Biochemist: The target is methionine--tRNA ligase from the Patescibacteria group: MDKKPTITIDDFAKLDIRVGKIIAAEKIPDTDKLIKFSVDLGEEAPRQILSGIAEHFPDPLTLVGKLVPVITNLAPRTIRGHESNGMIMYAVGLPGQGEGENFTTLEPGKEIAVGTLVR

The starting nanobody, numbered sequentially along its chain, is: QWQLVESGGGLVQAGGSLRLSCTASGFIFERVVLGWYRQTAGNEREWVAWITSGGRTEYADSVKGRFTISRDNAKNTVYLQMNSLKPEDTAVYYCAAYEIDVYLGSRTTYWGQGTPVTVSS

Computed backbone of the complex, before any changes:
Amino acid sequence: MDKKPTITIDDFAKLDIRVGKIIAAEKIPDTDKLIKFSVDLGEEAPRQILSGIAEHFPDPLTLVGKLVPVITNLAPRTIRGHESNGMIMYAVGLPGQGEGENFTTLEPGKEIAVGTLVR
Amino acid sequence: QWQLVESGGGLVQAGGSLRLSCTASGFIFERVVLGWYRQTAGNEREWVAWITSGGRTEYADSVKGRFTISRDNAKNTVYLQMNSLKPEDTAVYYCAAYEIDVYLGSRTTYWGQGTPVTVSS
């Protein structure tokens, strides 16, 4: 992937990124790619978050229980009638590096509490 | 919707040169990674080269030093300059576009219909 332009530390500081636990995952019917996640971030209730990654995870239940980084302060969006309140971050590979091996979750190196800051 | 149309294939003698073009429509061209693949009968598609939106390139070992990928964002076109062609370069060449959806985190590959290249000895 190309490098993005240089930003300031103040630009980065606008992001609120936290560790979330995926507690439910299902493919949205009648879509090619959308998975609907329920993500525990240590808040009052879990969040619904959508990702377009179903082609890489034929069984979305394999993702349940994973700790993942979540951008928590994006404006909500509605996609195919489903609200999405955040963005799970993934490692997304480039062509020529093996299609199925070039997309994966990012996970902490050890157990850590949901809601923990990612900086 | 994405449409990719390859052109420039044909018959060429070994040691010769050929320039493939691929014109894209229906997307924001300067945001995608573009690549070339090739396929011989009975085999899976083989990666040849890719070029990022910022112009960074990579090549398969079998074509390094002989092939050059480039892009012209104003024309929505990616090129493959093929020099010092060998009979083993004979294949159908496919243009590919890789779109990464920033919000949904997905990667999608779009393919052209292919342009045949034959390198005679």

Structural biologist: Every structure and binding effect we discuss is a computational prediction, not a measurement.

Biochemist: Is the Leu104→Gln variant a weaker or stronger partner for the target?

Structural biologist: Weaker, the prediction says, so the starting design remains our baseline. Leu104 in CDR3 rests against target Leu34, Ser51 and Ile79 and shares a backbone hydrogen bond with Gly52. Glutamine yields no reliable pose, probably because its amide suits that greasy patch poorly.

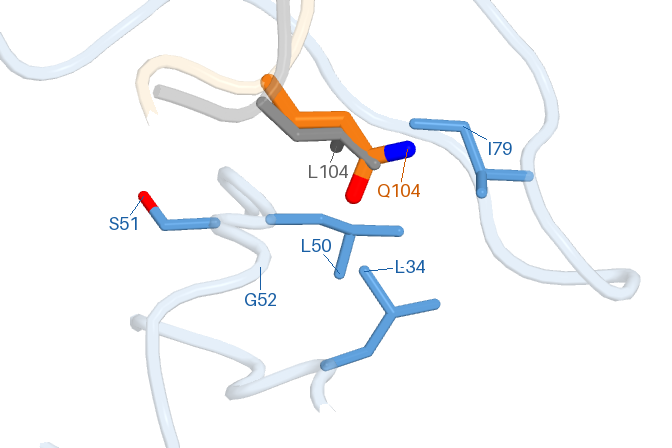
Leu104→Gln near target Leu34, Ser51 and Ile79, with the old side chain gray, the new one orange and target residues blue. Each close-up shows one of several predicted models, with close polar atoms joined by dashes; the description keeps to bonds found in a majority of the models.

Biochemist: With Trp50→Ile + Tyr103→His, does the binder become less sticky?

Structural biologist: Yes, it is predicted to. Trp50 in CDR2 covers target Leu94 and hydrogen-bonds to Pro95's backbone, while Tyr103 in CDR3 meets target Arg77, Ile79 and Ser84. Smaller replacements may cover less surface, but their placement is uncertain and their effects are inseparable.

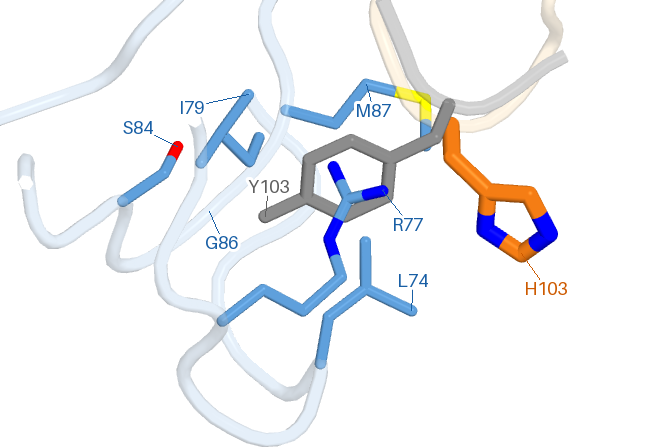
Tyr103→His near target Arg77, Ile79 and Ser84.

Biochemist: Suppose I introduce Ser106→Thr. What happens to binding?

Structural biologist: Predicted binding decreases. Ser106 in CDR3 lies against target Gly52. Threonine's extra methyl might crowd that close approach, though the complex is too uncertain to show it.

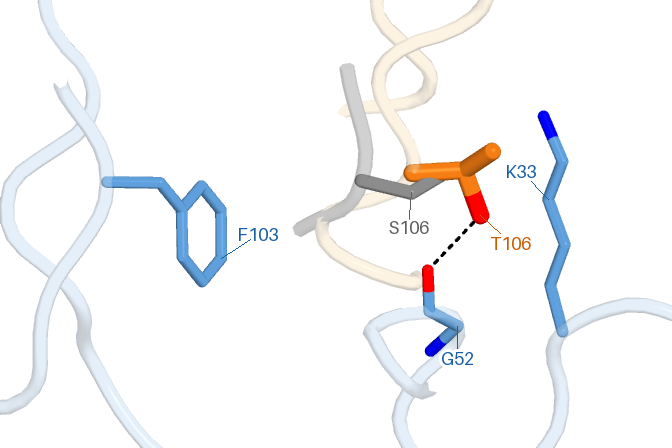
Ser106→Thr near target Lys33, Gly52 and Phe103.

Biochemist: Does Ser53→Pro + Tyr98→Arg make a weaker or stronger partner?

Structural biologist: Weaker, as modelled, with no trustworthy arrangement. Ser53 in CDR2 hydrogen-bonds to target Asp2, and Tyr98 in CDR3 leans on target Pro95. Proline cannot donate those bonds and arginine replaces a ring with a charge, but this step isolates neither.

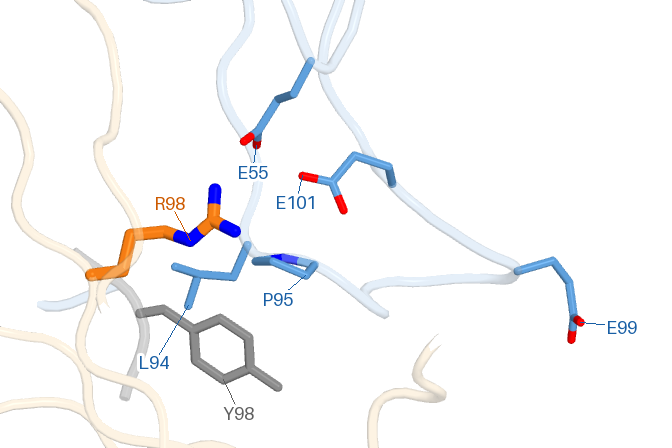
Tyr98→Arg near target Leu94, Pro95 and Glu99.

Biochemist: Is the binder less sticky with Tyr98→Trp?

Structural biologist: Yes, less sticky in the prediction. Tyrosine's contact with target Pro95 gives way to an uncertain pose. Perhaps the double ring is too bulky there.

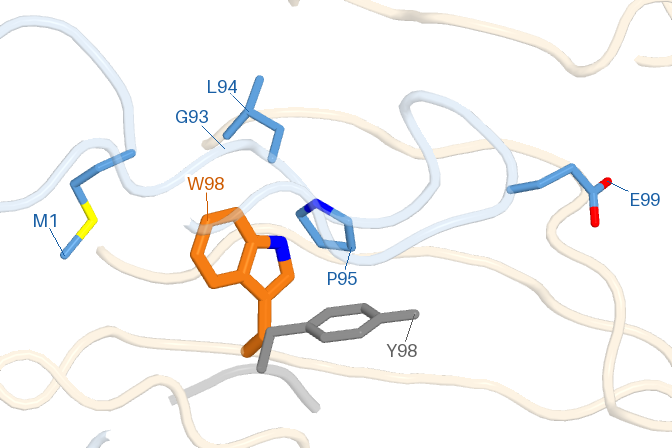
Tyr98→Trp near target Leu94 and Pro95.

Biochemist: What happens if I introduce Gly55→Phe + Leu104→Trp?

Structural biologist: Computed binding decreases. Gly55 in CDR2 only grazes target Asp2, whereas binder Leu104 nestles against target Leu34 and Ile79. Either large ring could be hard to accommodate, but there is no dependable structure to tell us.

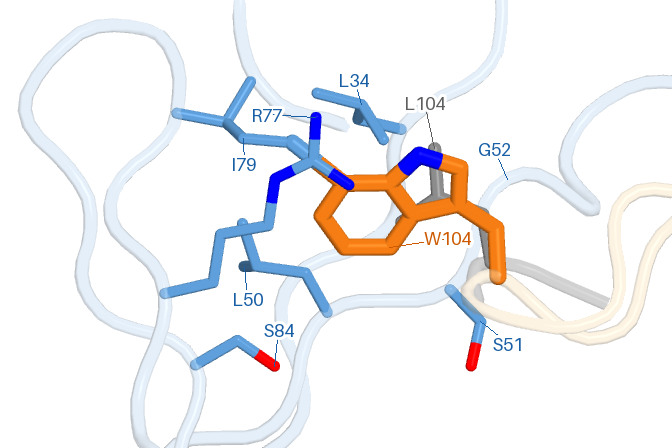
Leu104→Trp near target Leu34, Leu50 and Ile79.

Biochemist: Is Val33→Pro + Ser53→Pro a weaker or stronger partner?

Structural biologist: Stronger, by prediction, and it becomes the baseline. In CDR1, Val33 hardly reaches target Met1, but Pro33 sits against target Leu94. Binder Pro53 gives up serine's hydrogen bonds to target Asp2, while binder Arg107 gains bonds to target His56 and Glu101. The new nonpolar contact or stiffer loops may outweigh the loss, though neither proline earns the credit alone.

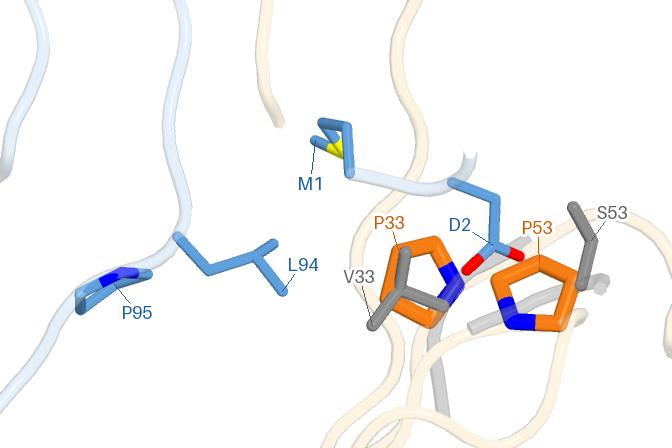
Val33→Pro + Ser53→Pro near target Met1, Asp2 and Leu94.

Biochemist: Does Thr108→Val + Tyr110→Val make it less sticky?

Structural biologist: Yes, far less, as computed. In CDR3, Val108 still touches target Lys33 but lacks threonine's hydrogen bond to it, and position 110 loses its faint contact with that lysine. Binder Arg107 also lets go of target Glu101 and Phe103. The missing hydroxyl at 108 plausibly contributes.

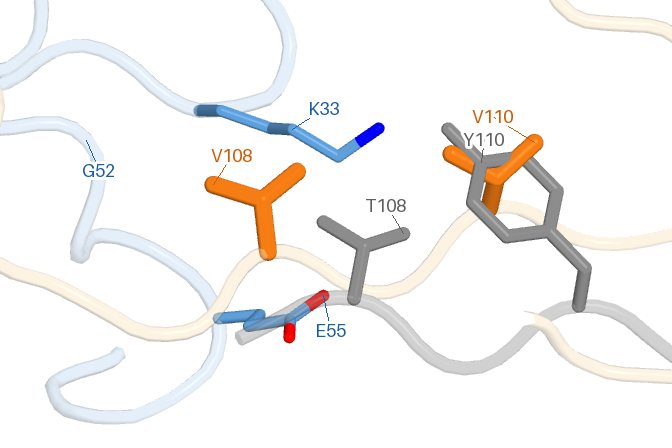
Thr108→Val + Tyr110→Val near target Lys33, Gly52 and Glu55.

Biochemist: Say I introduce Tyr98→Phe + Ser106→Arg. What happens?

Structural biologist: Predicted binding stays about level, so neither edit is kept. Phe98 preserves the packing against target Leu94 and Pro95, suggesting the hydroxyl is dispensable. Arg106 keeps target Gly52 and adds Lys33, but binder Thr108 stops packing against that lysine, so gains and losses may cancel.

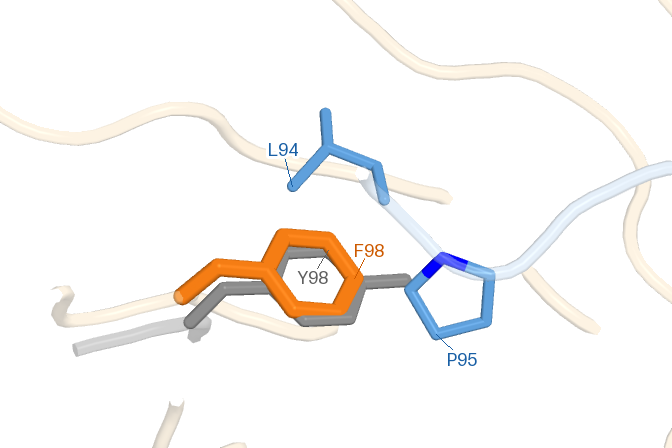
Tyr98→Phe near target Leu94 and Pro95.

Biochemist: Weaker or stronger with Trp50→Tyr + Tyr103→Ile?

Structural biologist: Far weaker in the model, with no credible pose. In the baseline, Trp50 engages target Leu94 and Pro95, and Tyr103 lies along target Arg77 and Ile79. A smaller ring and a branched aliphatic chain may be poor substitutes for those broad faces.

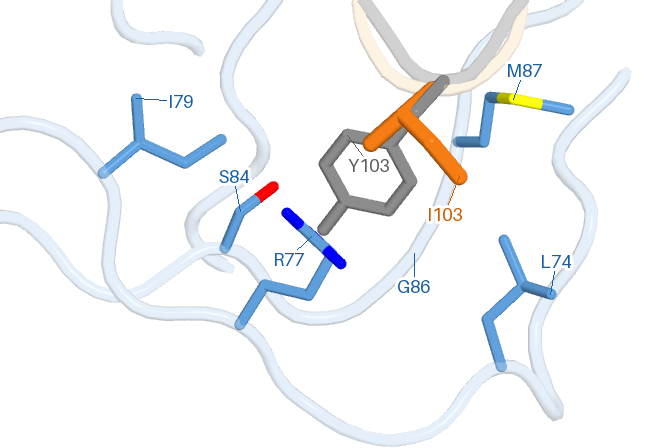
Tyr103→Ile near target Leu74, Arg77 and Ile79.

Biochemist: With Ile28→Thr + Arg107→Ile, does it become less sticky?

Structural biologist: No, it is predicted to be stickier, and both edits join the baseline. Position 28 in CDR1 makes no lasting contact either way. In CDR3, Ile107 trades arginine's hydrogen bonds with target His56, Gly93 and Glu101 for packing against Val92, while binder Tyr103 gains bonds to target Ser84 and Gly86. A compact hydrophobe may suit this nonpolar stretch, though Thr28 could contribute indirectly.

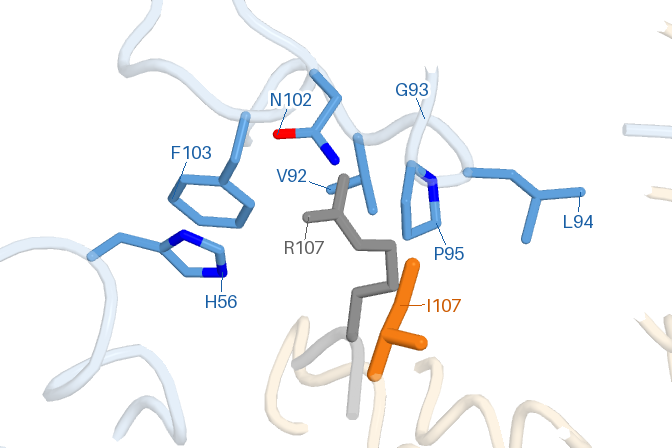
Arg107→Ile near target His56, Val92 and Pro95.

Biochemist: What happens to binding if I add Gly54→Ile + Leu104→Asp?

Structural biologist: It is expected to fall sharply. Gly54 in CDR2 bonds through its backbone to target Asp2, and binder Leu104 sits among target Leu34, Leu50 and Ile79. The variant cannot be placed reliably. Burying a charge there is probably costly, and bulk at 54 may compound it.

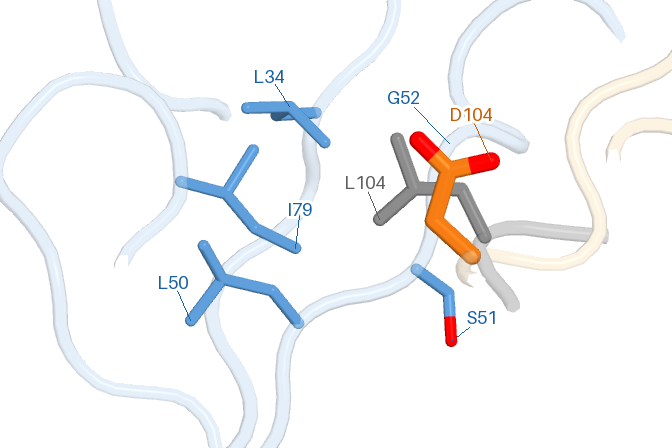
Leu104→Asp near target Leu34, Leu50 and Ile79.

Biochemist: Is Val102→Gly + Gly105→Asn a weaker or stronger partner?

Structural biologist: Apparently neither, by prediction, so the baseline stands. In CDR3, position 102 only brushes target Met87 either way. Asn105 reaches target Tyr90 and Phe103 where glycine makes little contact, but binder Trp50 and Tyr103 each lose a hydrogen bond, possibly offsetting that.

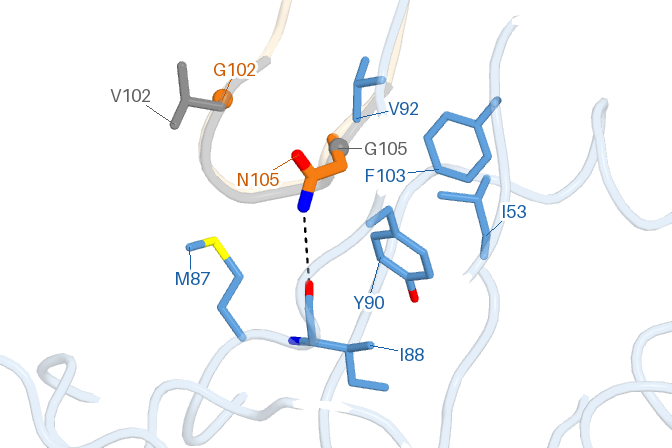
Val102→Gly + Gly105→Asn near target Met87, Tyr90 and Phe103.

Biochemist: Does Pro33→Met + Tyr103→Glu leave the binder less sticky?

Structural biologist: Yes, the computed loss is large, and the pose is unresolved. The edits remove proline's fit against target Leu94 and tyrosine's against target Leu74, Arg77, Ile79 and Ser84. Glutamate might seem a match for that arginine, but probably cannot replace the ring's packing.

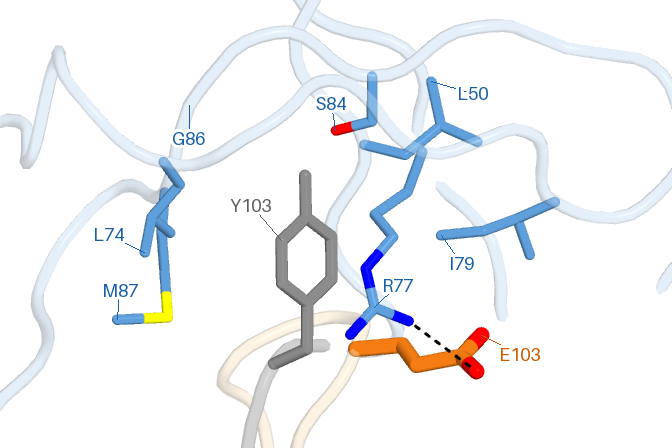
Tyr103→Glu near target Leu74, Arg77 and Ile79.

Biochemist: Suppose I introduce Gly105→His. What happens?

Structural biologist: Predicted binding increases, giving a new baseline. Glycine merely skims target Ile53, Val92 and Phe103. Histidine settles against target Met87 and Tyr90 and hydrogen-bonds to Ile88's backbone, while binder Ile107 shifts from target Val92 to Pro95. This edit acts alone, and its polar ring likely fills unused space while satisfying a backbone group.

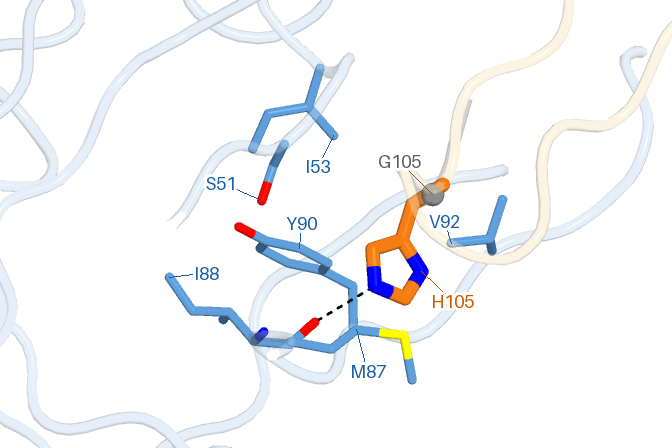
Gly105→His near target Met87, Ile88 and Tyr90.

Biochemist: Does Trp50→Phe + Gly54→Tyr give a weaker or stronger partner?

Structural biologist: Much weaker, as modelled. Phe50 still touches target Leu94 but lacks the indole NH to bond with Pro95's backbone, and binder Pro33 and Tyr98 both lose target Leu94. Tyr54 keeps the backbone bond to target Asp2 and adds packing. Loosening around target Leu94 may outweigh even a new salt bridge from binder Asp101 to target Arg77.

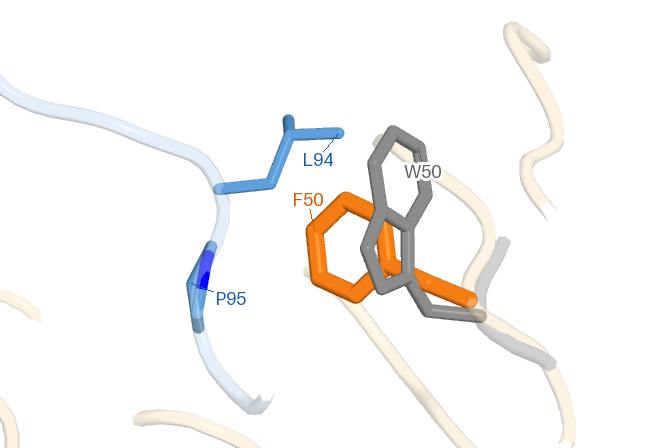
Trp50→Phe near target Leu94 and Pro95.

Biochemist: Is it less sticky with Gly54→Leu + Leu104→Asn?

Structural biologist: Yes, far less, the prediction says. Both positions keep their backbone hydrogen bonds, and Leu54 adds contact with target Asp2. But Asn104 loses target Leu50 and Ile79, and neighbouring binder Tyr103 slips off target Leu74 and Ile79. That suggests lost hydrophobic packing, although position 54 may share the blame.

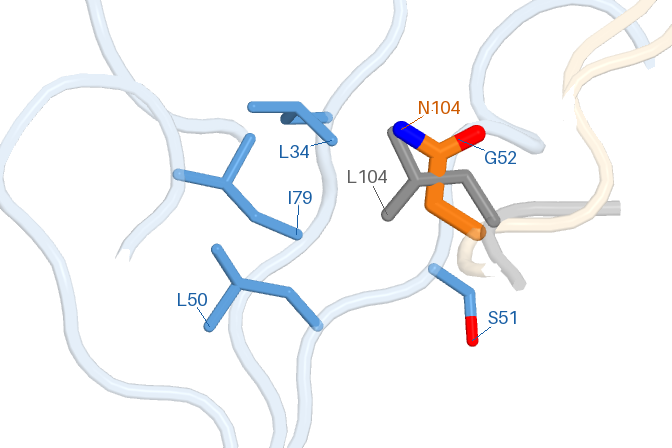
Leu104→Asn near target Leu34, Leu50 and Ile79.

Biochemist: What happens if I introduce Val32→Tyr + Tyr98→Phe?

Structural biologist: Computed binding stays roughly put, and the baseline is unchanged. Position 32 in CDR1 has no persistent target contact with either residue. Phe98 again matches tyrosine's packing against target Leu94 and Pro95.

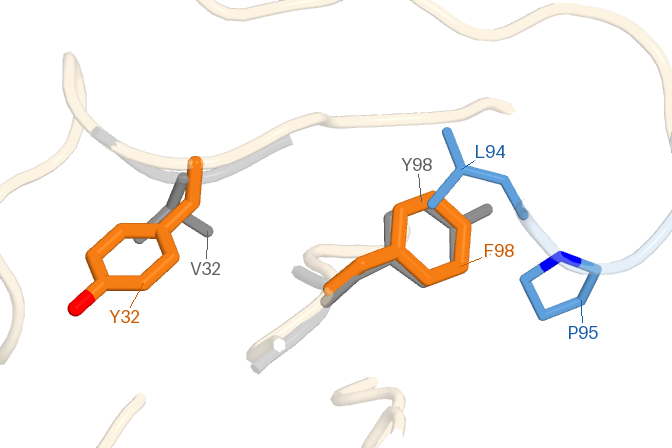
Val32→Tyr + Tyr98→Phe, shown with target Leu94 and Pro95.

Biochemist: Is His105→Asn + Ile107→Arg a weaker or stronger partner?

Structural biologist: Weaker, by prediction, so it is dropped. Asn105 touches target Phe103 but gives up histidine's contacts with Met87, Ile88 and Tyr90. Arg107 gains a salt bridge to target Glu55 and loses Leu94. The charge pair apparently cannot repay those losses.

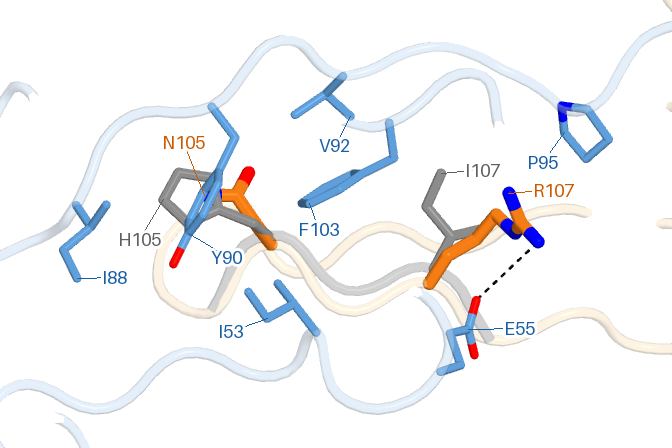
His105→Asn + Ile107→Arg near target Glu55, Ile88 and Tyr90.

Biochemist: Which design comes out best overall?

Structural biologist: The one carrying Ile28→Thr + Val33→Pro + Ser53→Pro + Gly105→His + Arg107→Ile. It is predicted to bind far better than the start, with a confidently modelled interface.

Its sequence is: QWQLVESGGGLVQAGGSLRLSCTASGFTFERVPLGWYRQTAGNEREWVAWITPGGRTEYADSVKGRFTISRDNAKNTVYLQMNSLKPEDTAVYYCAAYEIDVYLHSITTYWGQGTPVTVSS

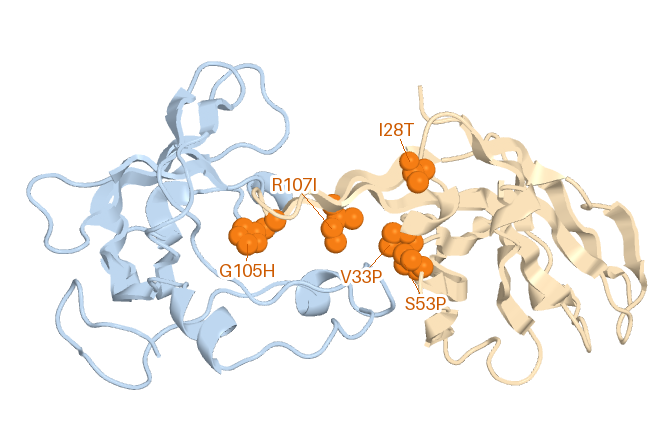
The whole final complex, with the target pale blue, the binder pale orange and side chains that differ from the start as orange spheres.

Biochemist: So what does this target want from a binder?

Structural biologist: The predictions favor close packing on two largely nonpolar patches, supported by hydrogen bonds to the target's backbone. At one, CDR3 supplies Tyr103 as a hydrogen-bonding aromatic against target Leu74, Arg77, Ile79 and Ser84, Leu104 as a medium hydrophobe among target Leu34, Leu50 and Ile79, and His105 as a polar ring beside target Met87, Ile88 and Tyr90.

Around target Leu94 and Pro95, they favor binder Trp50 with its indole NH, Pro33, Ile107, and either tyrosine or phenylalanine at 98. At the edges, they favor keeping binder Thr52 and Gly54 beside target Asp2, and binder Thr108 near target Lys33.

They disfavor glutamine at binder position 104, tryptophan at 98 and threonine at 106. From paired edits, where blame is less certain, they also warn against replacing Trp50 or Tyr103, enlarging Gly54, or putting other polar, charged or oversized side chains at 104.